The target is a YdhG-like domain-containing protein from an unclassified Sphingomonas, possibly a single domain of it.

Target sequence: MSEADWRDAVIERVRQLIRAADPAVVETVKWKKPSNPAGVPVWERGGILCTGETYKDKVKLTFAQGAALPDPAGLFNASLDAGTRRAIDLREGDALDEQAFATLIRAAVAQNLASGAA

Starting minibinder sequence: SSPAAAALAARLARLVRNKGTEEDKKLYRRFKRSRNPRQAIRIALDILMWMENLTPEEAKELDELIKKYRKEQ

Folding the sequences together gives this model.
Amino acid sequence: MSEADWRDAVIERVRQLIRAADPAVVETVKWKKPSNPAGVPVWERGGILCTGETYKDKVKLTFAQGAALPDPAGLFNASLDAGTRRAIDLREGDALDEQAFATLIRAAVAQNLASGAA
Amino acid sequence: SSPAAAALAARLARLVRNKGTEEDKKLYRRFKRSRNPRQAIRIALDILMWMENLTPEEAKELDELIKKYRKEQ
């Protein structure tokens, strides 16, 4: 992959961070199409945690329960007016605070699992 | 049930009937049978995130209904 798209690299790093934060998280792929044969990665534990959509100029990580998650590092920068969802838009050259991201993933897992515990 | 719960259920039913896969319909049946508001919210969120071909307006409306339902709990 000597000419790999920077967006693929972002997705791969995100995948690594999610797996390191919680090895029980499962990745699935949805919406495979001829125009996007790779589809959209979806990360799940106790329900959907987040998805990773690739756009022309960005990668968008959308968290299904983002509005309910603590985000003291301010990672969410998109979908800020959504009812339940929040997103992280990453453009070429953006740095992702990796420890904050791992904490956010663990918070998302805890939020999903609390639904089952109740 | 609450007004938000009724509105959410009605909207999910229409979307799943009109656009839902068999997997979406299975989730909707689980949503209908849920006995616990937190579980219902989780299932509704799963439907919102998995459904293909929701317009931005449909997704925003569903997102807001889930928020209202959570707030009423």

All structures and outcomes here are computed predictions, judged at the binding interface, and none has been measured.

## Variant 1: Asp63Tyr

Binder Asp63, in helix 4, lies against the target's Ala82–Arg85 loop. It hydrogen-bonds to the Gly83 and Thr84 backbone and the Thr84 side chain, and forms a salt bridge with Arg85. What does Asp63Tyr do?

Prediction: It is strongly deleterious, leaving no reliable binding mode. A bulky, neutral ring probably cannot replace a compact carboxylate that serves both the loop backbone and a positive charge.

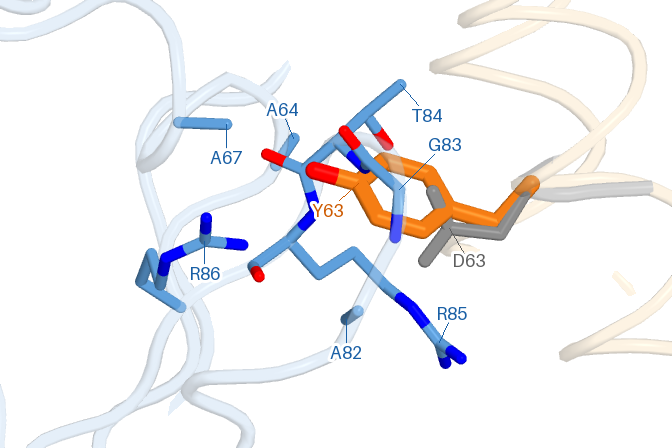
Asp63Tyr overlaid on the earlier pose near target Ala82–Arg86, with the old side chain gray, the new one orange and target residues blue. Only one of the repeated predictions is pictured each time, with dashes for its possible hydrogen bonds; the text follows the consensus of the predictions, so the two can differ.

## Variant 2: Arg42Trp

Binder Arg42, in helix 3, only grazes target Gly46, Asn112 and Gly116. How does Arg42Trp fare?

Prediction: It ranks far worse, and the complex becomes uncertain. Such light contacts do not explain the loss, though a rigid indole may not fit where a flexible chain does.

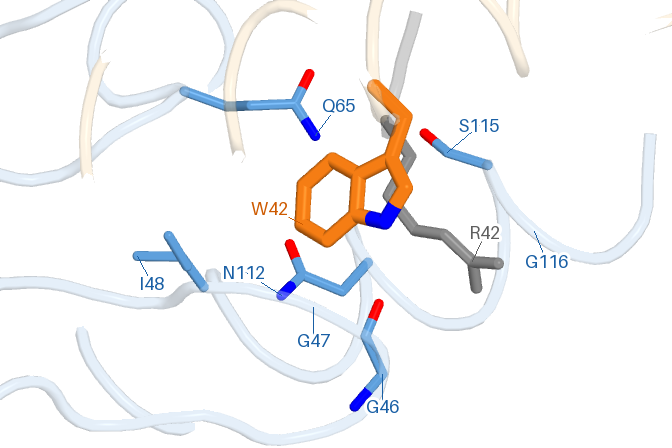
Arg42Trp near target Gly46, Asn112 and Gly116.

## Variant 3: Met49Glu and Asp63Glu

Binder Met49, in helix 3, nestles among target Ile48, Thr62, Ala64 and Arg85, while Asp63 holds the Gly83–Arg85 loop. What follows from combining Met49Glu with Asp63Glu?

Prediction: The pair is strongly deleterious, with no dependable placement of the binder. One substitution brings charge to a largely nonpolar patch, and the other lengthens a closely fitted acid. Either could be responsible.

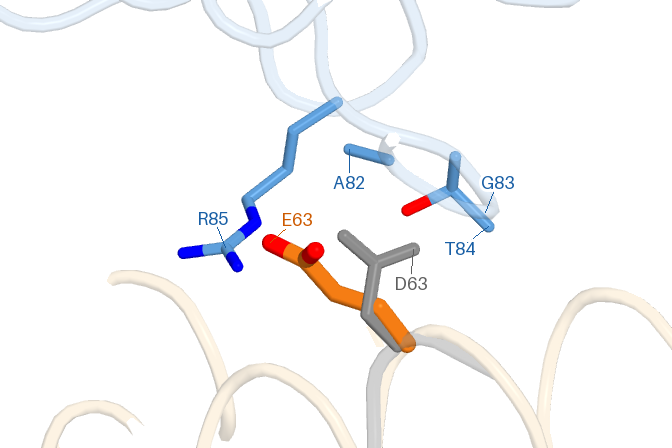
Asp63Glu overlaid on the earlier pose beside target Ala82–Arg85.

## Variant 4: Leu48Asp

Binder Leu48, in helix 3, rests against target Arg85. Does Leu48Asp suit that neighbor?

Prediction: The variant ranks far worse and has no convincing docked arrangement. Arginine offers a hydrocarbon stem as well as a charge, and leucine may be covering that stem. Aspartate would lose this packing and also favors helices less.

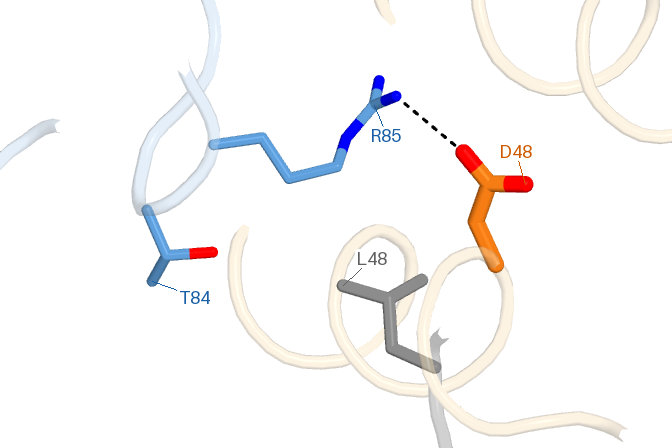
Leu48Asp beside target Thr84 and Arg85.

## Variant 5: Ile66Lys

Binder Ile66, in helix 4, leans on target Thr84. What is the effect of Ile66Lys?

Prediction: The effect is strongly deleterious, and the binder's position is unresolved. Isoleucine probably gives the threonine a firm nonpolar surface that a flexible, charged chain cannot supply.

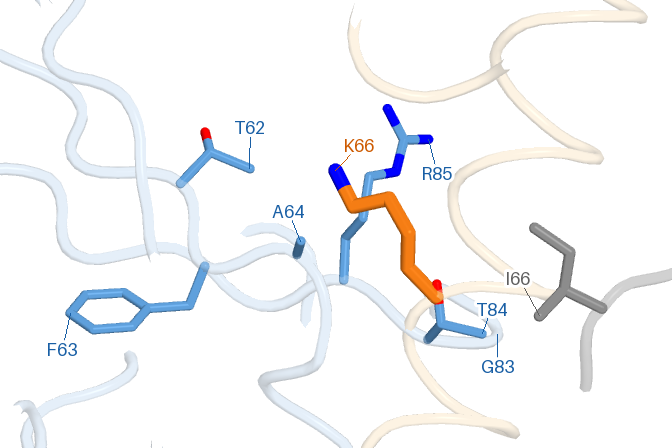
Ile66Lys overlaid on the earlier pose near target Thr62–Ala64 and Gly83–Arg85.

## Variant 6: Asp24Glu and Arg70Met

Binder Asp24, in helix 2, has no consistent contact with the target, while Arg70, in helix 4, hydrogen-bonds to target Gln65. How do Asp24Glu and Arg70Met perform together?

Prediction: They are beneficial, and this variant replaces the starting design as the running best. Glu24 still makes no lasting contact, Met70 just brushes target Gln65 and Thr84, and binder Glu64 loses its hydrogen bond to the target's Gly83 backbone. The contacts do not explain the gain, and neither substitution can be credited alone.

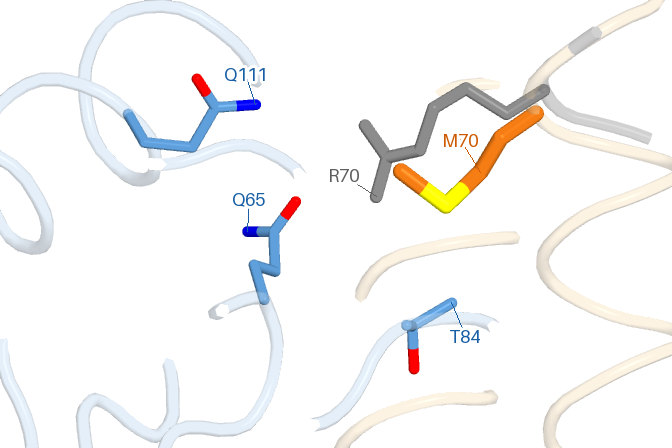
Arg70Met near target Gln65, Thr84 and Gln111.

## Variant 7: Arg42Tyr

In the running best, binder Arg42 lies along target Gly46, Gly47 and Asn112, hydrogen-bonding to the Gly46 backbone and to Asn112. Where does Arg42Tyr rank?

Prediction: It ranks far worse, without a trustworthy model of the complex. Both aromatics tried here fare badly, suggesting that this glycine loop prefers a slender, flexible hydrogen-bond donor.

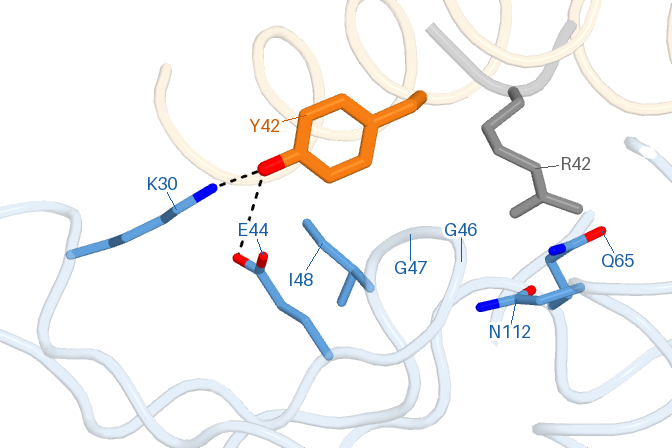
Arg42Tyr near target Gly46, Gly47 and Asn112.

## Variant 8: Trp50Thr

Binder Trp50, in helix 3, spreads over target Val29, Lys30, Val42 and Ile48 and makes a backbone hydrogen bond with Trp31. What happens with Trp50Thr?

Prediction: The substitution is beneficial and joins the running best. Thr50 keeps the backbone bond and touches Lys30, giving up the other contacts. A compact side chain may let the backbones meet more comfortably, so more contact need not mean a better design.

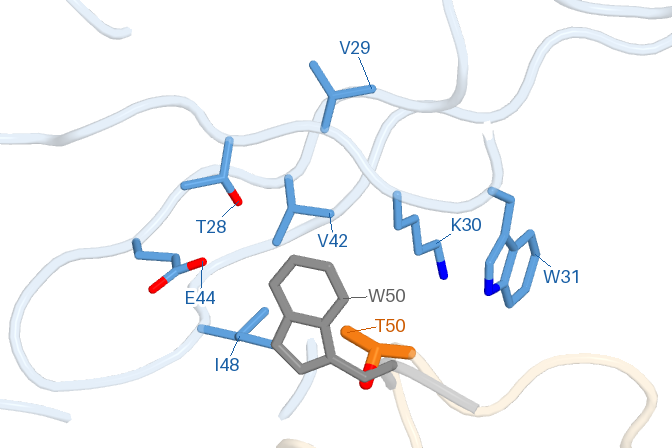
Trp50Thr among target Val29, Lys30, Trp31, Val42 and Ile48.

## Variant 9: Asp46Tyr

Binder Asp46, in helix 3, sits against target Ile48. How does Asp46Tyr compare?

Prediction: It ranks better and is carried forward in the running best. Tyr46 contacts target Glu44 and Ile48 and hydrogen-bonds to Lys30. Binder Met49 now also reaches target Thr51, and Thr50 trades target Lys30 for Val42. The ring probably suits the nonpolar Ile48 better, while removing a negative charge near Glu44.

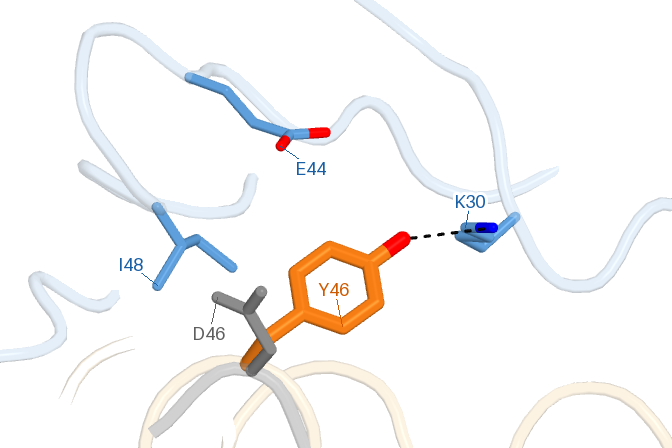
Asp46Tyr with target Lys30, Glu44 and Ile48.

## Variant 10: Leu48Phe and Ala59His

Binder Leu48 rests against target Arg85, which binder Ala59, in helix 4, only skims. What comes of Leu48Phe with Ala59His?

Prediction: The combination is strongly deleterious. Phe48 still meets Arg85 and His59 still only skims it, but binder Asp63 loses its packing and salt bridge with that arginine, and Met49 loses target Thr51. Added bulk may displace Arg85, though the two substitutions cannot be judged separately.

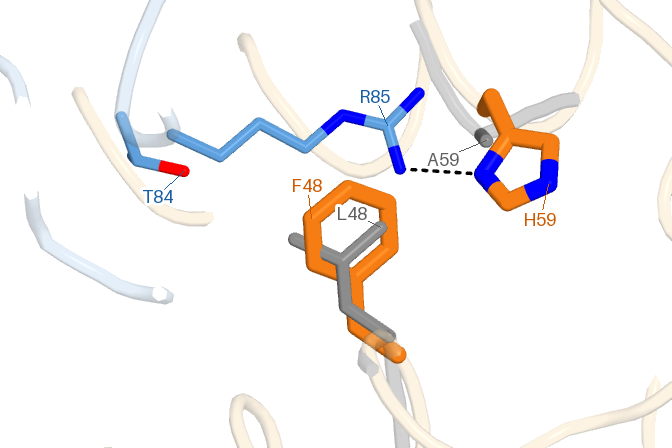
Leu48Phe and Ala59His around target Thr84 and Arg85.

## Variant 11: Leu45Ala

Binder Leu45, in helix 3, presses against target Gln65. What does Leu45Ala do to the ranking?

Prediction: The variant ranks far worse, and no clear binding mode emerges. Alanine suits helices, so the likelier cause is a gap left by the missing nonpolar bulk.

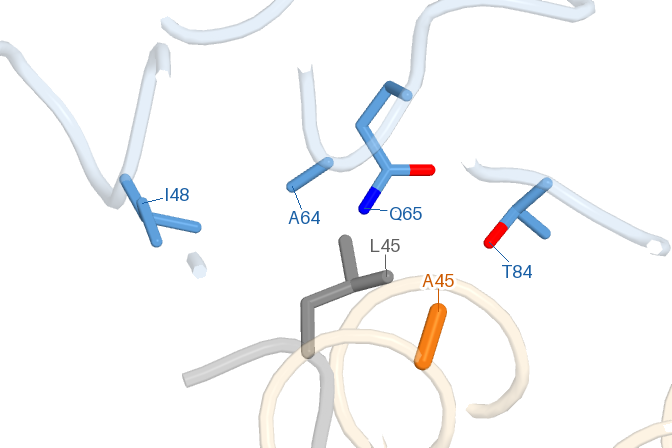
Leu45Ala near target Ile48, Ala64, Gln65 and Thr84.

## Variant 12: Thr50Pro

Binder Thr50 touches target Val42 and shares a backbone hydrogen bond with Trp31. Can Thr50Pro fill that role?

Prediction: Proline is strongly deleterious, leaving the docking in doubt. It lacks an amide hydrogen and constrains the chain, so it probably distorts the end of helix 3 where it meets Trp31.

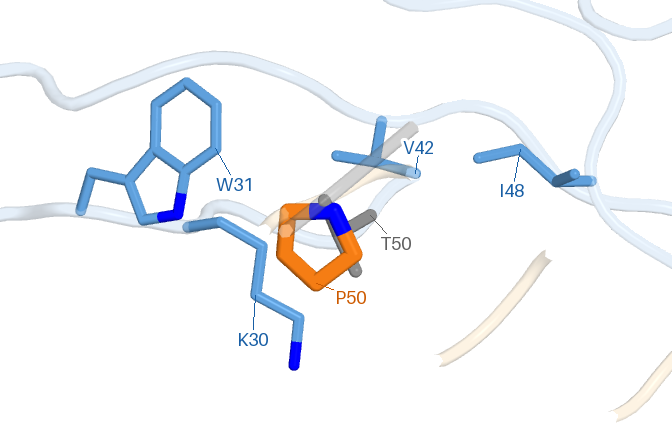
Thr50Pro overlaid on the earlier pose near target Lys30, Trp31, Val42 and Ile48.

## Variant 13: Met49Ser

Binder Met49 reaches target Ile48, Thr51, Thr62, Ala64 and Arg85. How is Met49Ser likely to fare?

Prediction: It ranks far worse than the running best. Ser49 retains only Ile48, and binder Asp63 no longer packs against target Arg85. This substitution alone supports the need for a long side chain here, probably a nonpolar one that fills the hollow.

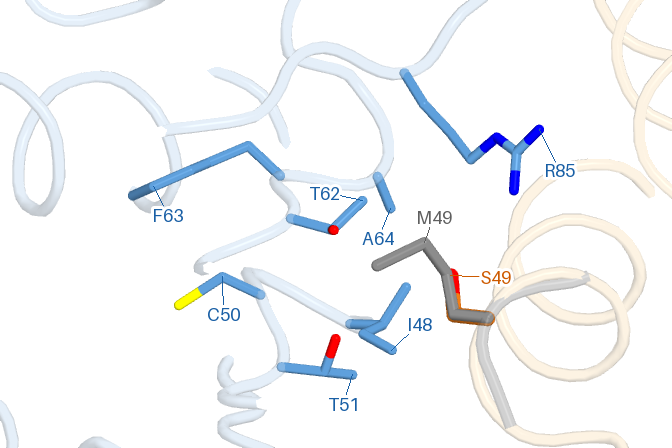
Met49Ser among target Ile48, Thr51, Thr62, Ala64 and Arg85.

## Variant 14: Thr50Glu

Binder Thr50 lies by target Val42, its backbone bonded to Trp31. What is the consequence of Thr50Glu?

Prediction: The substitution is strongly deleterious. Glu50 keeps the backbone bond and touches target Lys30, but comes close to the negatively charged Glu44. Binder Glu23 loses its salt bridge with Lys30, Arg38 its hydrogen bond to the target's Ser115 backbone, and Tyr46 its contact with target Ile48. Charge repulsion may be shifting the wider interface.

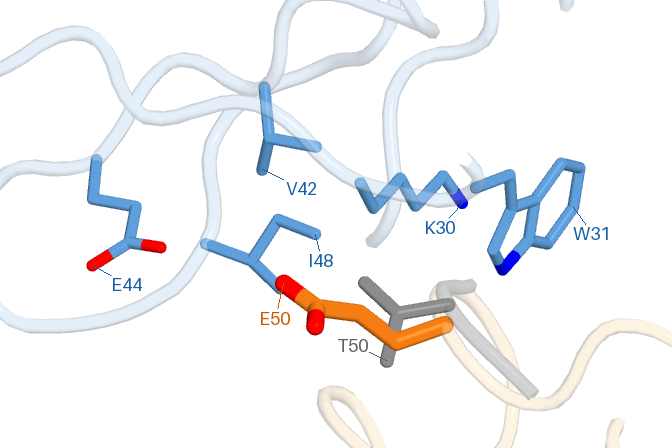
Thr50Glu near target Lys30, Trp31, Val42 and Glu44.

## Variant 15: Ile66Gln

Binder Ile66 still leans on target Thr84. How does the uncharged substitution Ile66Gln perform?

Prediction: It ranks far worse, with no credible bound arrangement. Since glutamine and lysine both fare badly, losing the branched nonpolar side chain probably matters more than gaining a charge.

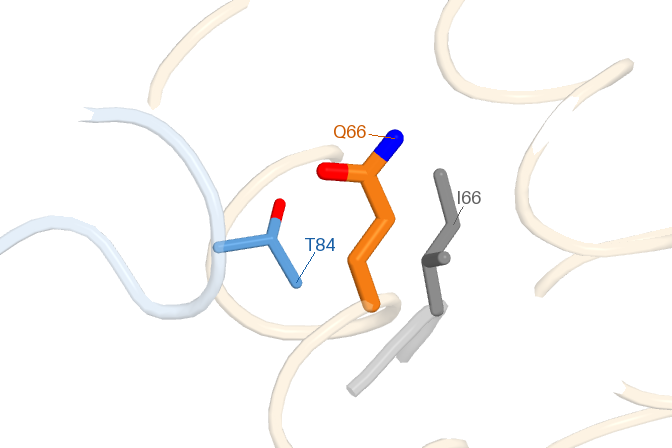
Ile66Gln beside target Thr84.

## Variant 16: Thr50Gln and Glu52Gln

Binder Thr50 contacts target Val42 and makes the backbone bond with Trp31. Binder Glu52, in the following loop, lies against Trp31 and forms a salt bridge with target Lys33. What do Thr50Gln and Glu52Gln do together?

Prediction: They are strongly deleterious. Gln50 touches Trp31 but loses the backbone bond and Val42, while Gln52 only grazes target Trp31, Lys33 and Glu53. Losing the hydrogen bond, the salt bridge or both could account for the result.

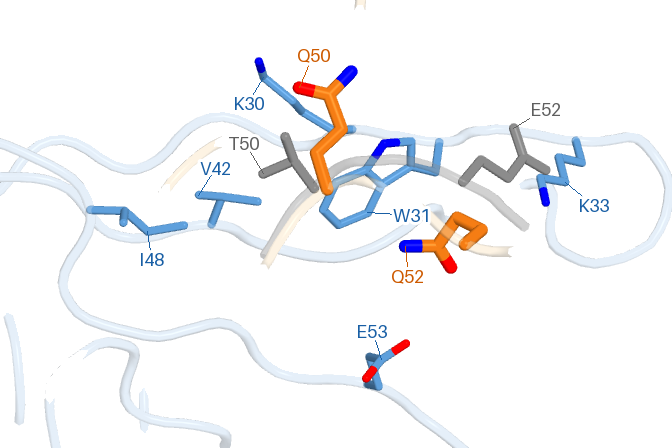
Thr50Gln and Glu52Gln near target Trp31, Lys33, Val42 and Glu53.

## Variant 17: Leu45Thr

Binder Leu45 presses against target Gln65. Where does Leu45Thr leave the design?

Prediction: It ranks far worse. Thr45 contacts target Ala64 and hydrogen-bonds to Thr84, but the Gln65 contact disappears, and binder Tyr46 loses target Glu44. Together with the alanine result, this suggests that leucine's nonpolar reach matters more than a new hydrogen bond.

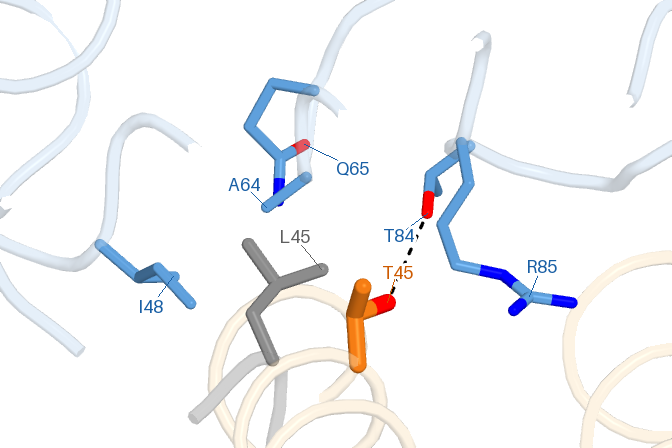
Leu45Thr near target Ala64, Gln65 and Thr84.

## What the predictions favor

The best design overall is variant 9, carrying Asp24Glu, Asp46Tyr, Trp50Thr and Arg70Met. It ranks far better than the starting design, and its interface is predicted with confidence.

Final sequence: SSPAAAALAARLARLVRNKGTEEEKKLYRRFKRSRNPRQAIRIALYILMTMENLTPEEAKELDELIKKYMKEQ

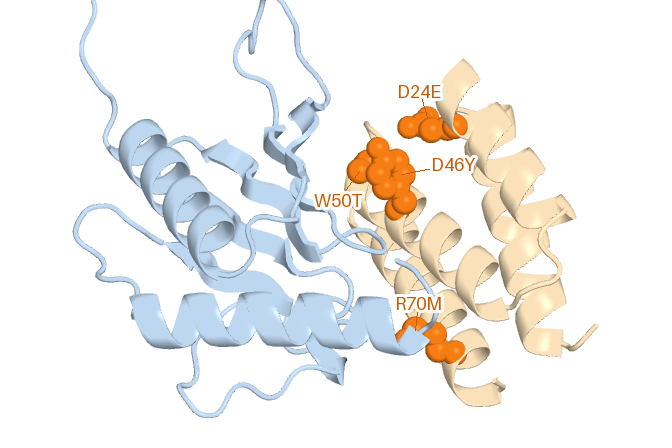
The final complex, with the target pale blue, the binder pale orange and the side chains that differ from the start as orange spheres.

Helices 3 and 4 carry most of the modelled interface. The predictions favor nonpolar side chains at its center: binder Leu45 against target Gln65, Leu48 against Arg85, Met49 among Ile48, Thr62 and Ala64, and Ile66 against Thr84. They also favor a short acid at binder position 63, bonded to the target's Gly83–Arg85 loop, and flexible Arg42 beside the target's Gly46 and Gly47.

Toward the target's Lys30 and Trp31, they favor tyrosine at binder position 46, covering target Ile48, and a compact, neutral threonine at 50 that preserves the backbone hydrogen bond. Binder Glu23, Glu52 and Lys60 form salt bridges with target Lys30, Lys33 and Asp81, respectively, and binder Arg38 bonds to the target's Ser115 backbone, though none is tested alone. Glu24 and Met70 are supported only as a pair.

The predictions argue against aromatics at binder positions 42 and 63, small side chains at 45 and 49, aspartate at 48, polar side chains at 66, and proline or glutamate at 50. Adding bulk at both 48 and 59, around the target's Arg85, is also disfavored.